# Side-chain requirements of a minibinder against FliJ

The target is the flagellar FliJ protein from Jeongeupia.

Target sequence: MAKFRFEFLLEMAQEARERAVAAMSEAQAAEQGARDRLAQIRHYADEYRQRLTRSAQAGITVVQFRDYQLFLGKLDDATKQQAAEVARLAGETEAALARFAECEKKLKAYEALKTRHASQQSKLELAREQKLLDEFNSRRR

Starting minibinder sequence: EEDDDDDDEDVAELASSLLAFLASAAASGADGDTAFLISLFLSLIGDDDSDFSPSQIVPFLEFFIEFLRRRRRR

The predicted pose of the binder on its target:
Amino acid sequence: MAKFRFEFLLEMAQEARERAVAAMSEAQAAEQGARDRLAQIRHYADEYRQRLTRSAQAGITVVQFRDYQLFLGKLDDATKQQAAEVARLAGETEAALARFAECEKKLKAYEALKTRHASQQSKLELAREQKLLDEFNSRRR
Amino acid sequence: EEDDDDDDEDVAELASSLLAFLASAAASGADGDTAFLISLFLSLIGDDDSDFSPSQIVPFLEFFIEFLRRRRRR
């Protein structure tokens, strides 16, 4: 009963950990992709701001200034939306790491039980062998 | 009203040509980050029709295309 139960539960825990590793890897890749995209938007926004500064210094019309400011506002909104997406994906990565940690802890617990059970079986086997040997020797006198 | 109707048509044609270039670049297998940037940029300039005229769009497109070329050369 206990040995059969331990082997099945250990196998389930190994499978659960493997699924958690895959989920963690997927979440990390999604987060990294979103971070790369945020960096690209920020880089473009920085260059756009430099263009606005140079154009304003050289002199631009009121209409041109309004157009630059309007687009910059849209770009800042897109930056905020992407930053929020990065934060959401980072939360999913943390959740996946926590699930993996739970799976790892459970697997290690079952591995320890299997090791202890194997050690106890070996002790009982040796004791039985010694008892049989002692019985044999005592019959010889 | 301005008397430079031909100039308005030329600017609109240029804007359309630059937009078609960007759409083609996105479709032709640009990497995922480049395709994302093109899609984002097109969304920003097309989101509110009243925000941008062809004469407003052309400078934004030319700057964006120059930015994409500098990224790739790196």

All structures and effects on binding described here are computed predictions, not measurements.

## The helical framework

The first mutant combines F36Q, L37H and F64R. In the starting design, which serves as the initial baseline, F36 and L37 lie on the binder's second helix, the former against target R37 and I41 and the latter against target Q40. Binder F64, on the third helix, meets target Y44. Predicted binding is greatly reduced, and the substitutions are discarded. No reliable complex is obtained, plausibly because polar side chains replace hydrophobic packing on both helices, although their separate effects cannot be resolved.

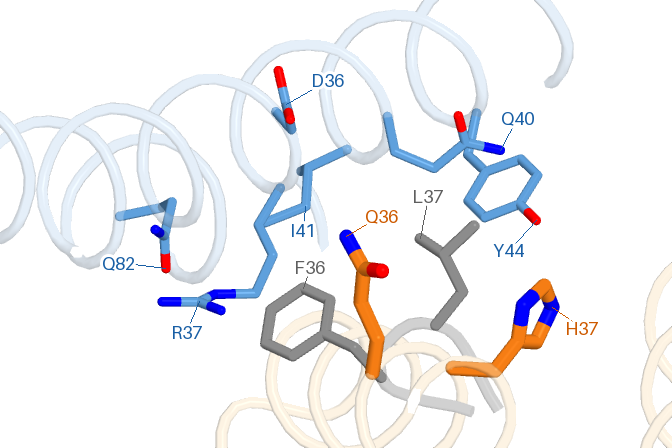
F36Q and L37H near target R37, Q40, I41 and Y44, with old side chains in gray, new ones in orange and target residues in blue. The close-ups each come from a single predicted structure, whose polar contacts are dashed; the text follows the consensus of the predictions, so the two can differ.

The next mutant carries L44D, F52K and F60W. All the original residues touch target F71: L44 also reaches target K74 and L75, loop residue F52 reaches K74, and F60 reaches Y48 and D67. Computed binding goes down sharply, and the baseline stands. The mutant cannot be placed with confidence, and the cost of burying new charges around an aromatic ring is one possible cause.

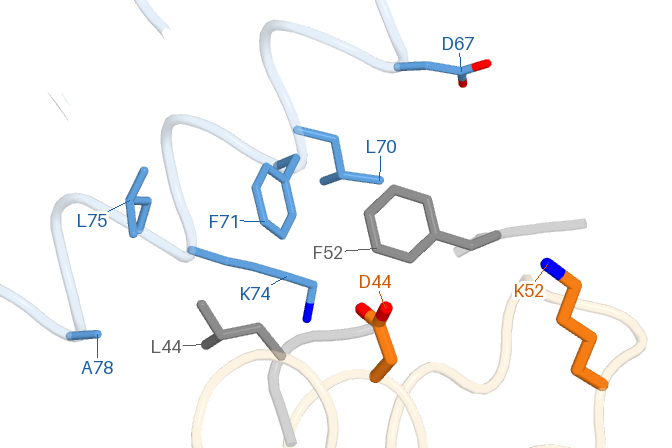
L44D and F52K, overlaid on the baseline pose, beside target F71, K74 and L75.

F52A, F67I and R70E alter the loop and third helix together. Binder F52 rests on target F71 and K74, binder F67 covers target H43, Y44 and E47, and binder R70 forms a salt bridge with that same E47. Predicted binding is reduced, so none is kept. The resulting geometry is uncertain, but smaller side chains and an acid facing target E47 could both contribute.

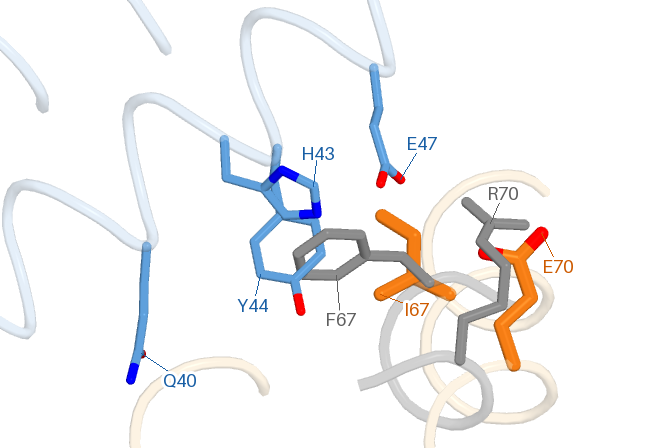
F67I and R70E with target Q40, H43, Y44 and E47.

A25I enlarges a residue of the binder's first helix that has no persistent contact with FliJ. Predicted binding is essentially unchanged, and alanine is retained. Isoleucine likewise makes no stable contact, which probably explains the indifference, although binder F41 loses its packing against target Y44.

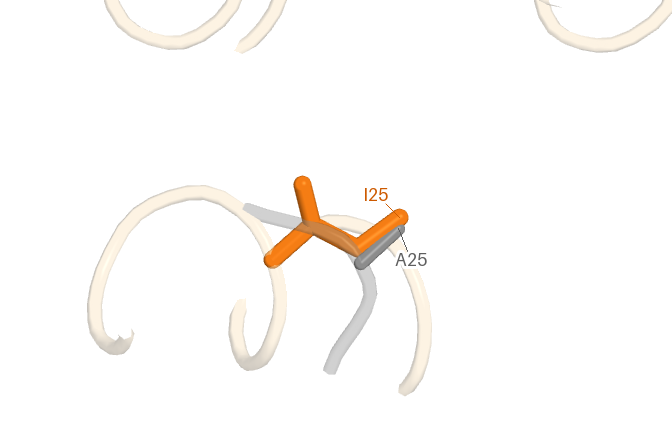
A25I, with no target residue near enough to be drawn.

L44F, F63A and F64W redistribute bulk across the binder. L44 sits among target F71, K74 and L75, F63 lies against target Y44, E47, Y48 and R51, and F64 adjoins target Y44. The combination brings a large reduction in predicted binding and is dropped. No dependable arrangement of the chains emerges. Alanine may leave a cavity while the larger rings crowd their neighbours, but no single substitution can be blamed.

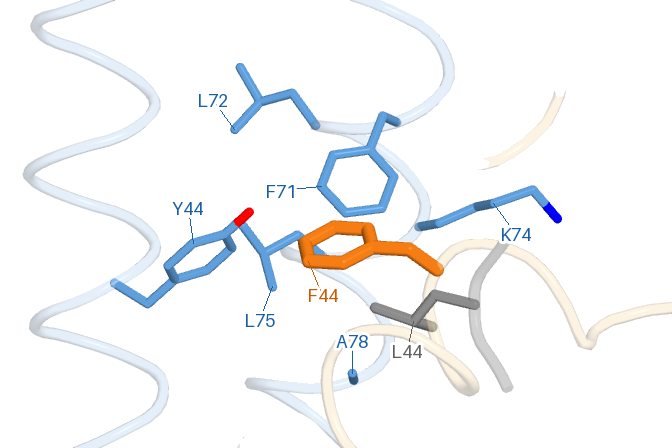
L44F, superimposed on the baseline pose, among target F71, K74, L75 and A78.

## The margins near target R51 and R37

P59S replaces a proline in the binder's third helix that makes a backbone hydrogen bond with target R51. Predicted binding is improved, and this mutant becomes the baseline. Serine hydrogen-bonds to the same arginine. Elsewhere, binder D33 gains a hydrogen bond to target Q40 and binder F52 meets target D67, while binder F41 leaves target Y44 and binder Q56 loses its hydrogen bond to D67. A small hydroxyl group may suit the arginine, and removing proline may also let the helix adjust.

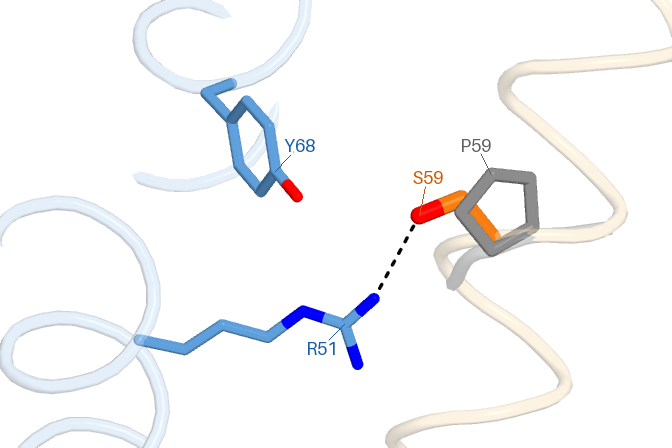
P59S beside target R51 and Y68.

D33N neutralizes an aspartate on the binder's second helix that forms a salt bridge with target R37 and a hydrogen bond with target Q40, but also lies near the like-charged target D36. Computed binding stays about level, and the substitution is not adopted. Asparagine only grazes target G33, D36, R37 and Q40, so the lost attraction and the relieved repulsion may cancel.

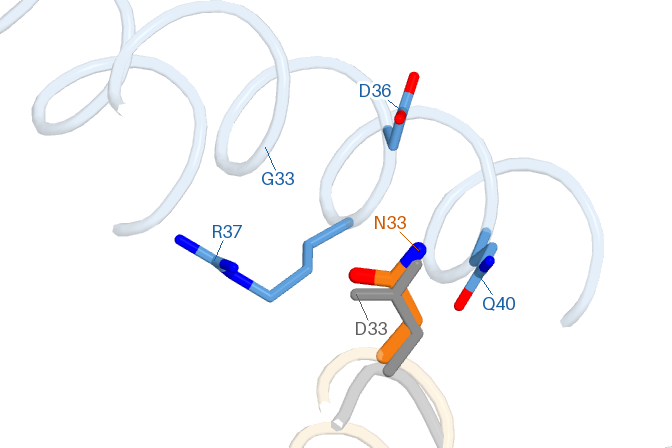
D33N with target G33, D36, R37 and Q40.

F36G removes the binder ring that lies against target R37 and I41. Computed binding goes down steeply, and phenylalanine stays. The mutant has no well-defined bound position. This single substitution shows that the position matters in its own right, probably because glycine offers no side chain for packing and also tends to destabilize a helix.

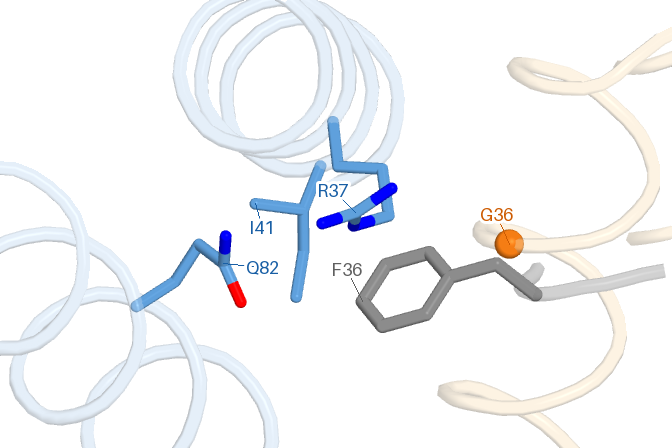
F36G near target R37, I41 and Q82.

D33R reverses the charge of the binder aspartate next to target D36, R37 and Q40. There is no appreciable change in predicted binding, and the baseline is kept. Arginine forms a salt bridge with target D36 and leans on Q40, and binder Q56 regains its hydrogen bond to target D67. Losses elsewhere, including the bond from binder S59 to target R51, may offset these gains. With both an acid and a base nearby, this site appears to accept either charge.

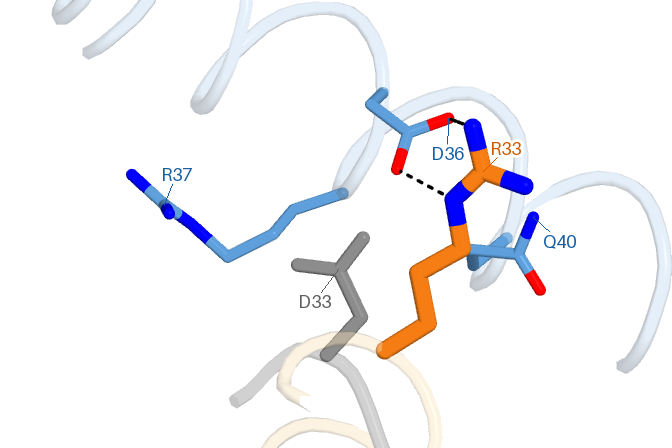
D33R beside target D36, R37 and Q40.

## The face of the third helix

F60Q puts an amide in place of the binder ring that contacts target Y48, D67 and F71. Predicted binding is effectively unchanged, so the substitution is not carried forward. Glutamine still packs against target Y48 and F71 and adds a hydrogen bond to the tyrosine. Binder S59 gains a backbone bond to target R51, while binder D33 loses its bond to target Q40. Polar interactions seem able to compensate for the ring here.

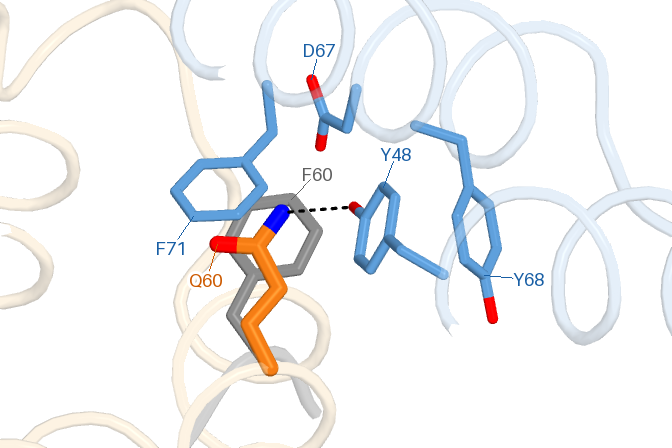
F60Q among target Y48, D67, Y68 and F71.

F67Y adds a hydroxyl to the binder ring covering target H43, Y44 and E47. Computed binding holds roughly steady, and the baseline remains. Tyrosine preserves the packing and hydrogen-bonds to target H43, but binder D33, L40 and S59 lose interactions with target R37, A78 and R51, respectively. The new bond may merely balance those losses.

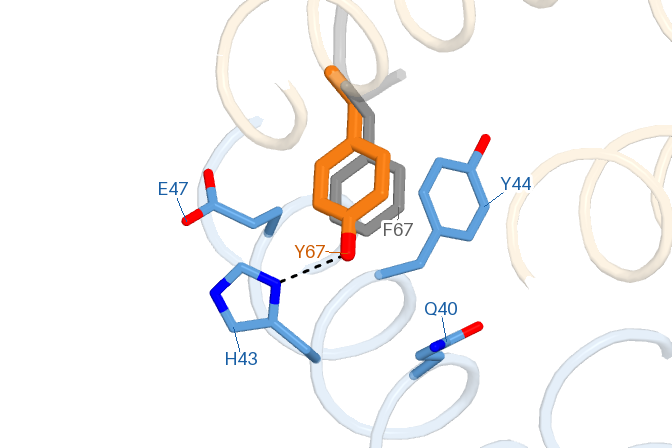
F67Y against target H43, Y44 and E47.

R71H shortens a binder side chain that hydrogen-bonds to target Q40. Predicted binding is about the same, and arginine is retained. Histidine bonds instead to target H43 and E47 and rests against H43, while binder D33 also loses its bond to target Q40. Exchanging one set of polar partners for another apparently offers little net benefit.

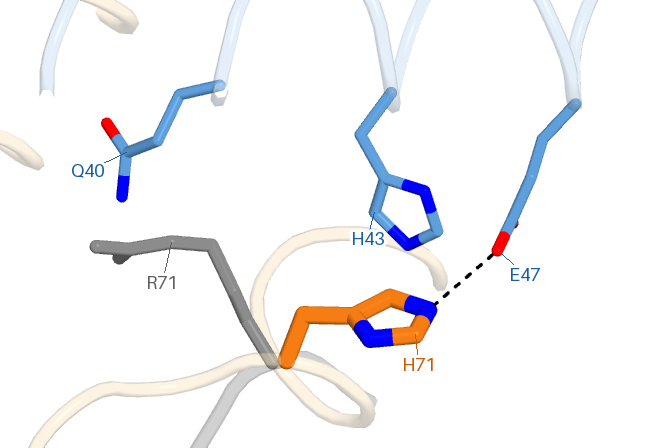
R71H with target Q40, H43 and E47.

## The second helix, the loop and their neighbours

F41V, L44I and S50L span the binder's second helix and the adjoining loop. F41 touches target F71, L44 touches target F71, K74 and L75, and S50 hydrogen-bonds to target K74. Computed binding goes up, and all three substitutions enter the baseline. Valine and isoleucine keep their predecessors' partners, while leucine lies against target L70 and K74. Binder L37 shifts from target Q40 to I41, and binder I45 loses contact with target F71. Wider hydrophobic coverage, perhaps including the aliphatic stem of the lysine, is a reasonable explanation, but the gain belongs to the group.

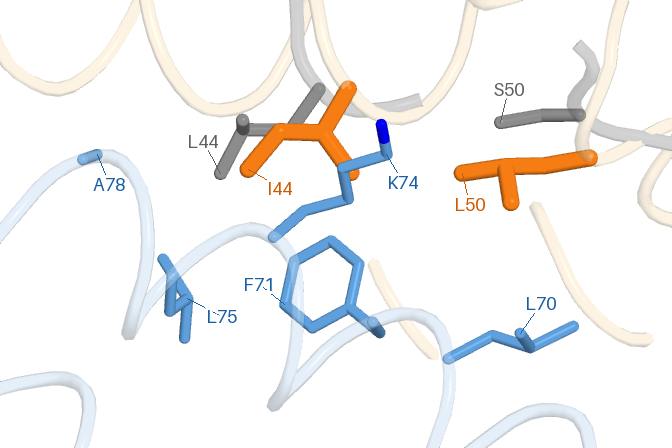
L44I and S50L beside target L70, F71, K74 and L75.

F52L, F64W and F67K each replace a binder phenylalanine. F52 now contacts target D67, L70 and F71, F64 contacts target Y44, and F67 contacts target H43, Y44 and E47. Predicted binding is much reduced, and the mutant is set aside. Its placement is too uncertain to assign contacts, though a poorer fit around target Y44 and F71 would be consistent with the result.

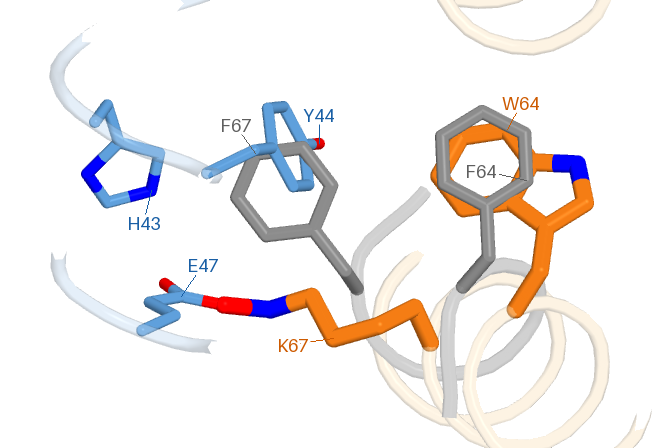
F67K and F64W near target H43, Y44 and E47.

F36T introduces a small, branched side chain where the binder packs against target R37 and I41. Computed binding goes down, and the substitution is rejected. Threonine still touches target R37 but no longer reaches I41. Binder L50 also loses target L70, while binder R71 gains contact with target H43. Taken with the glycine mutant, this suggests that binder position 36 needs enough hydrophobic bulk to cover target I41.

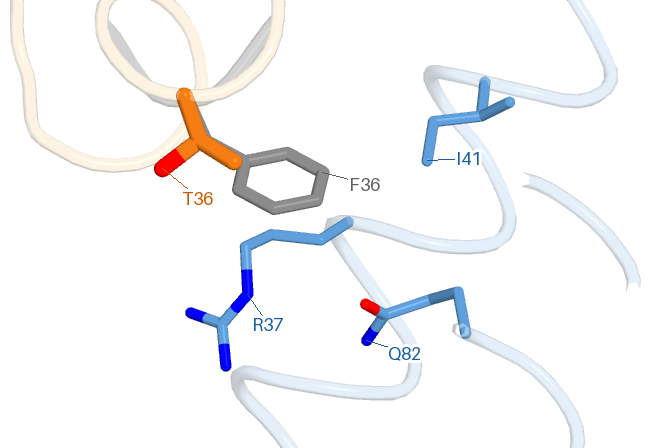
F36T with target R37, I41 and Q82.

D33H, Q56Y and R70E change polar residues on both contacting helices. Binder D33 and R70 form salt bridges with target R37 and E47, respectively, and binder Q56 rests on target D67. Together they reduce predicted binding, leaving the baseline as it is. Histidine touches target G33, D36 and Q40, and tyrosine bonds to target Y48 while packing against D67 and Y68. Glutamate finds no lasting partner. The lost salt bridges may outweigh the new contacts, although R70E, present in an earlier unfavourable mutant too, is not isolated in either.

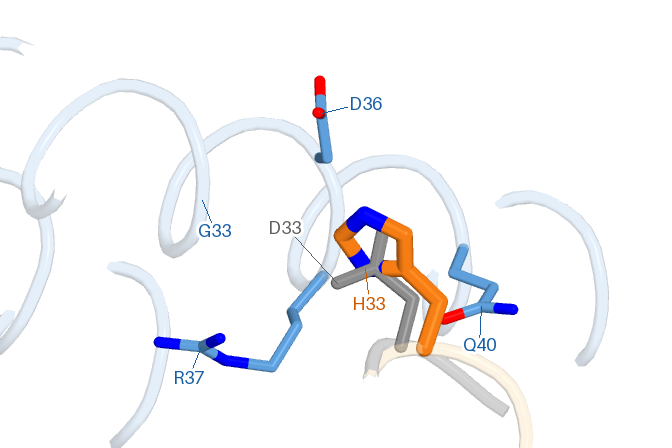
D33H beside target G33, D36, R37 and Q40.

L40F enlarges a residue of the binder's second helix that sits against target I41 and A78. Predicted binding is strongly reduced, so leucine is kept. Phenylalanine retains both partners and also reaches target L75, yet binder I44 loses target K74, and binder F52 and F60 both lose target D67. The ring may be too large for this space, gaining local contact at the expense of the fit further along.

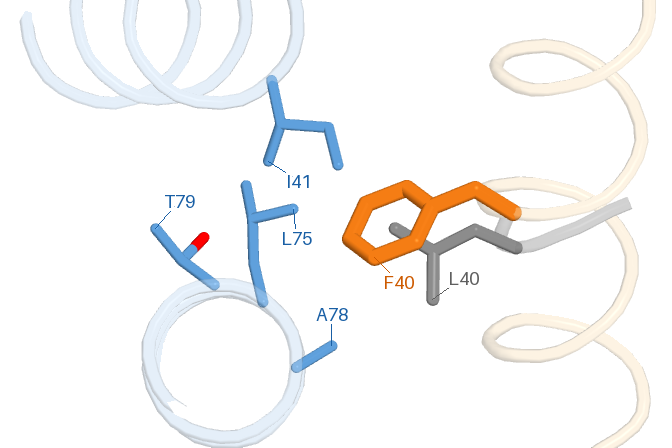
L40F among target I41, L75, A78 and T79.

## The patch around target Y48 and D67

F60N places a short amide where the binder's phenylalanine meets target Y48, D67 and F71. Predicted binding is improved, and the substitution joins the baseline. Asparagine hydrogen-bonds to target Y48 and R51 while still packing against Y48 and F71. Binder I45 returns to target F71, and binder S59 adds a backbone bond to target R51. The direct bond from asparagine to R51, which glutamine lacks, may explain why the shorter amide helps, although the two are assessed on different baselines.

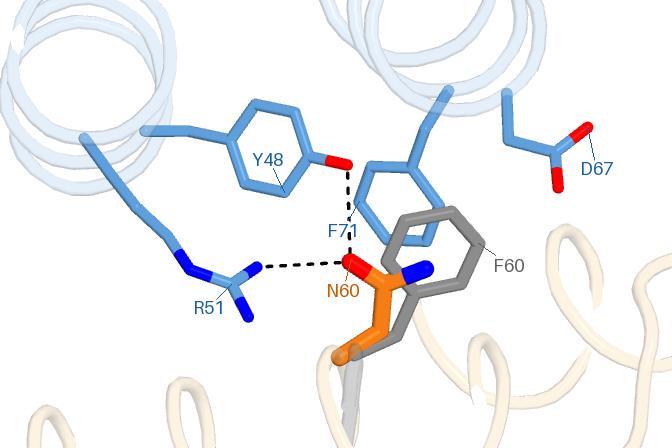
F60N with target Y48, R51, D67 and F71.

S53A, Q56S and F64L each trim a binder side chain. Loop residue S53 only brushes target D67, Q56 packs against it, and F64 lies on target Y44. Computed binding goes down by a large margin, and the substitutions are not retained. No trustworthy complex is modelled. Weaker packing at target Y44 and D67 is possible, but these modest contacts do not clearly explain so large a loss.

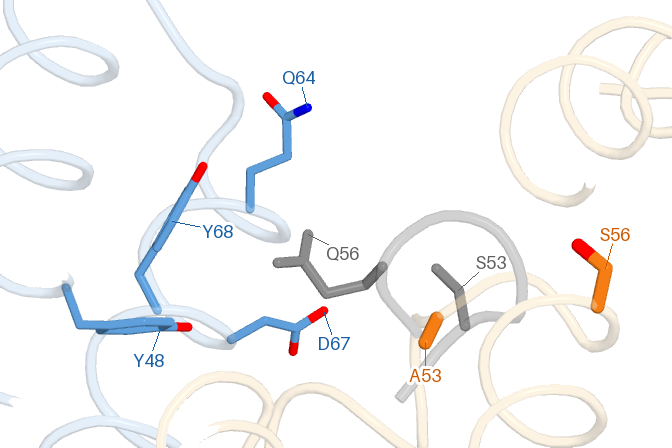
Q56S and S53A, overlaid on the baseline pose, near target Y48, Q64, D67 and Y68.

## The interface as a whole

The best design carries F41V, L44I, S50L, P59S and F60N. Its predicted binding is greatly improved over the start, and its interface is modelled with moderate confidence.

Final minibinder sequence: EEDDDDDDEDVAELASSLLAFLASAAASGADGDTAFLISLVLSIIGDDDLDFSPSQIVSNLEFFIEFLRRRRRR

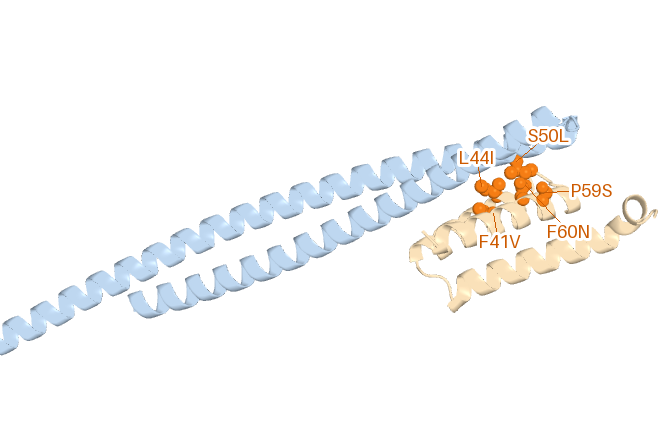
The final complex, with the target in pale blue, the binder in pale orange and side chains that differ from the start as orange spheres.

The predictions favour a closely fitted hydrophobic surface along target I41, Y44, F71 and L75. On the binder's second helix, this means a large nonpolar residue at 36 and leucine rather than phenylalanine at 40, both supported by single substitutions. Binder V41, I44 and L50 are favoured as a set, with valine lying against target Y44 in the final model. Phenylalanines at binder 52, 63, 64 and 67 cover the target's aromatic residues and appear worth keeping, though the evidence comes mostly from combined substitutions, and tyrosine is tolerated at 67.

Near target Y48 and R51, the predictions favour short hydrogen-bonding side chains, namely serine at binder 59 and asparagine at 60. Arginine at binder 70 probably helps by pairing with target E47, whereas binder 33 and 71 tolerate the polar alternatives tried singly. The changes to avoid are shrinking binder 36 and placing a bulky ring at 40, and, less certainly, introducing charge into the hydrophobic face or setting an acid opposite target E47.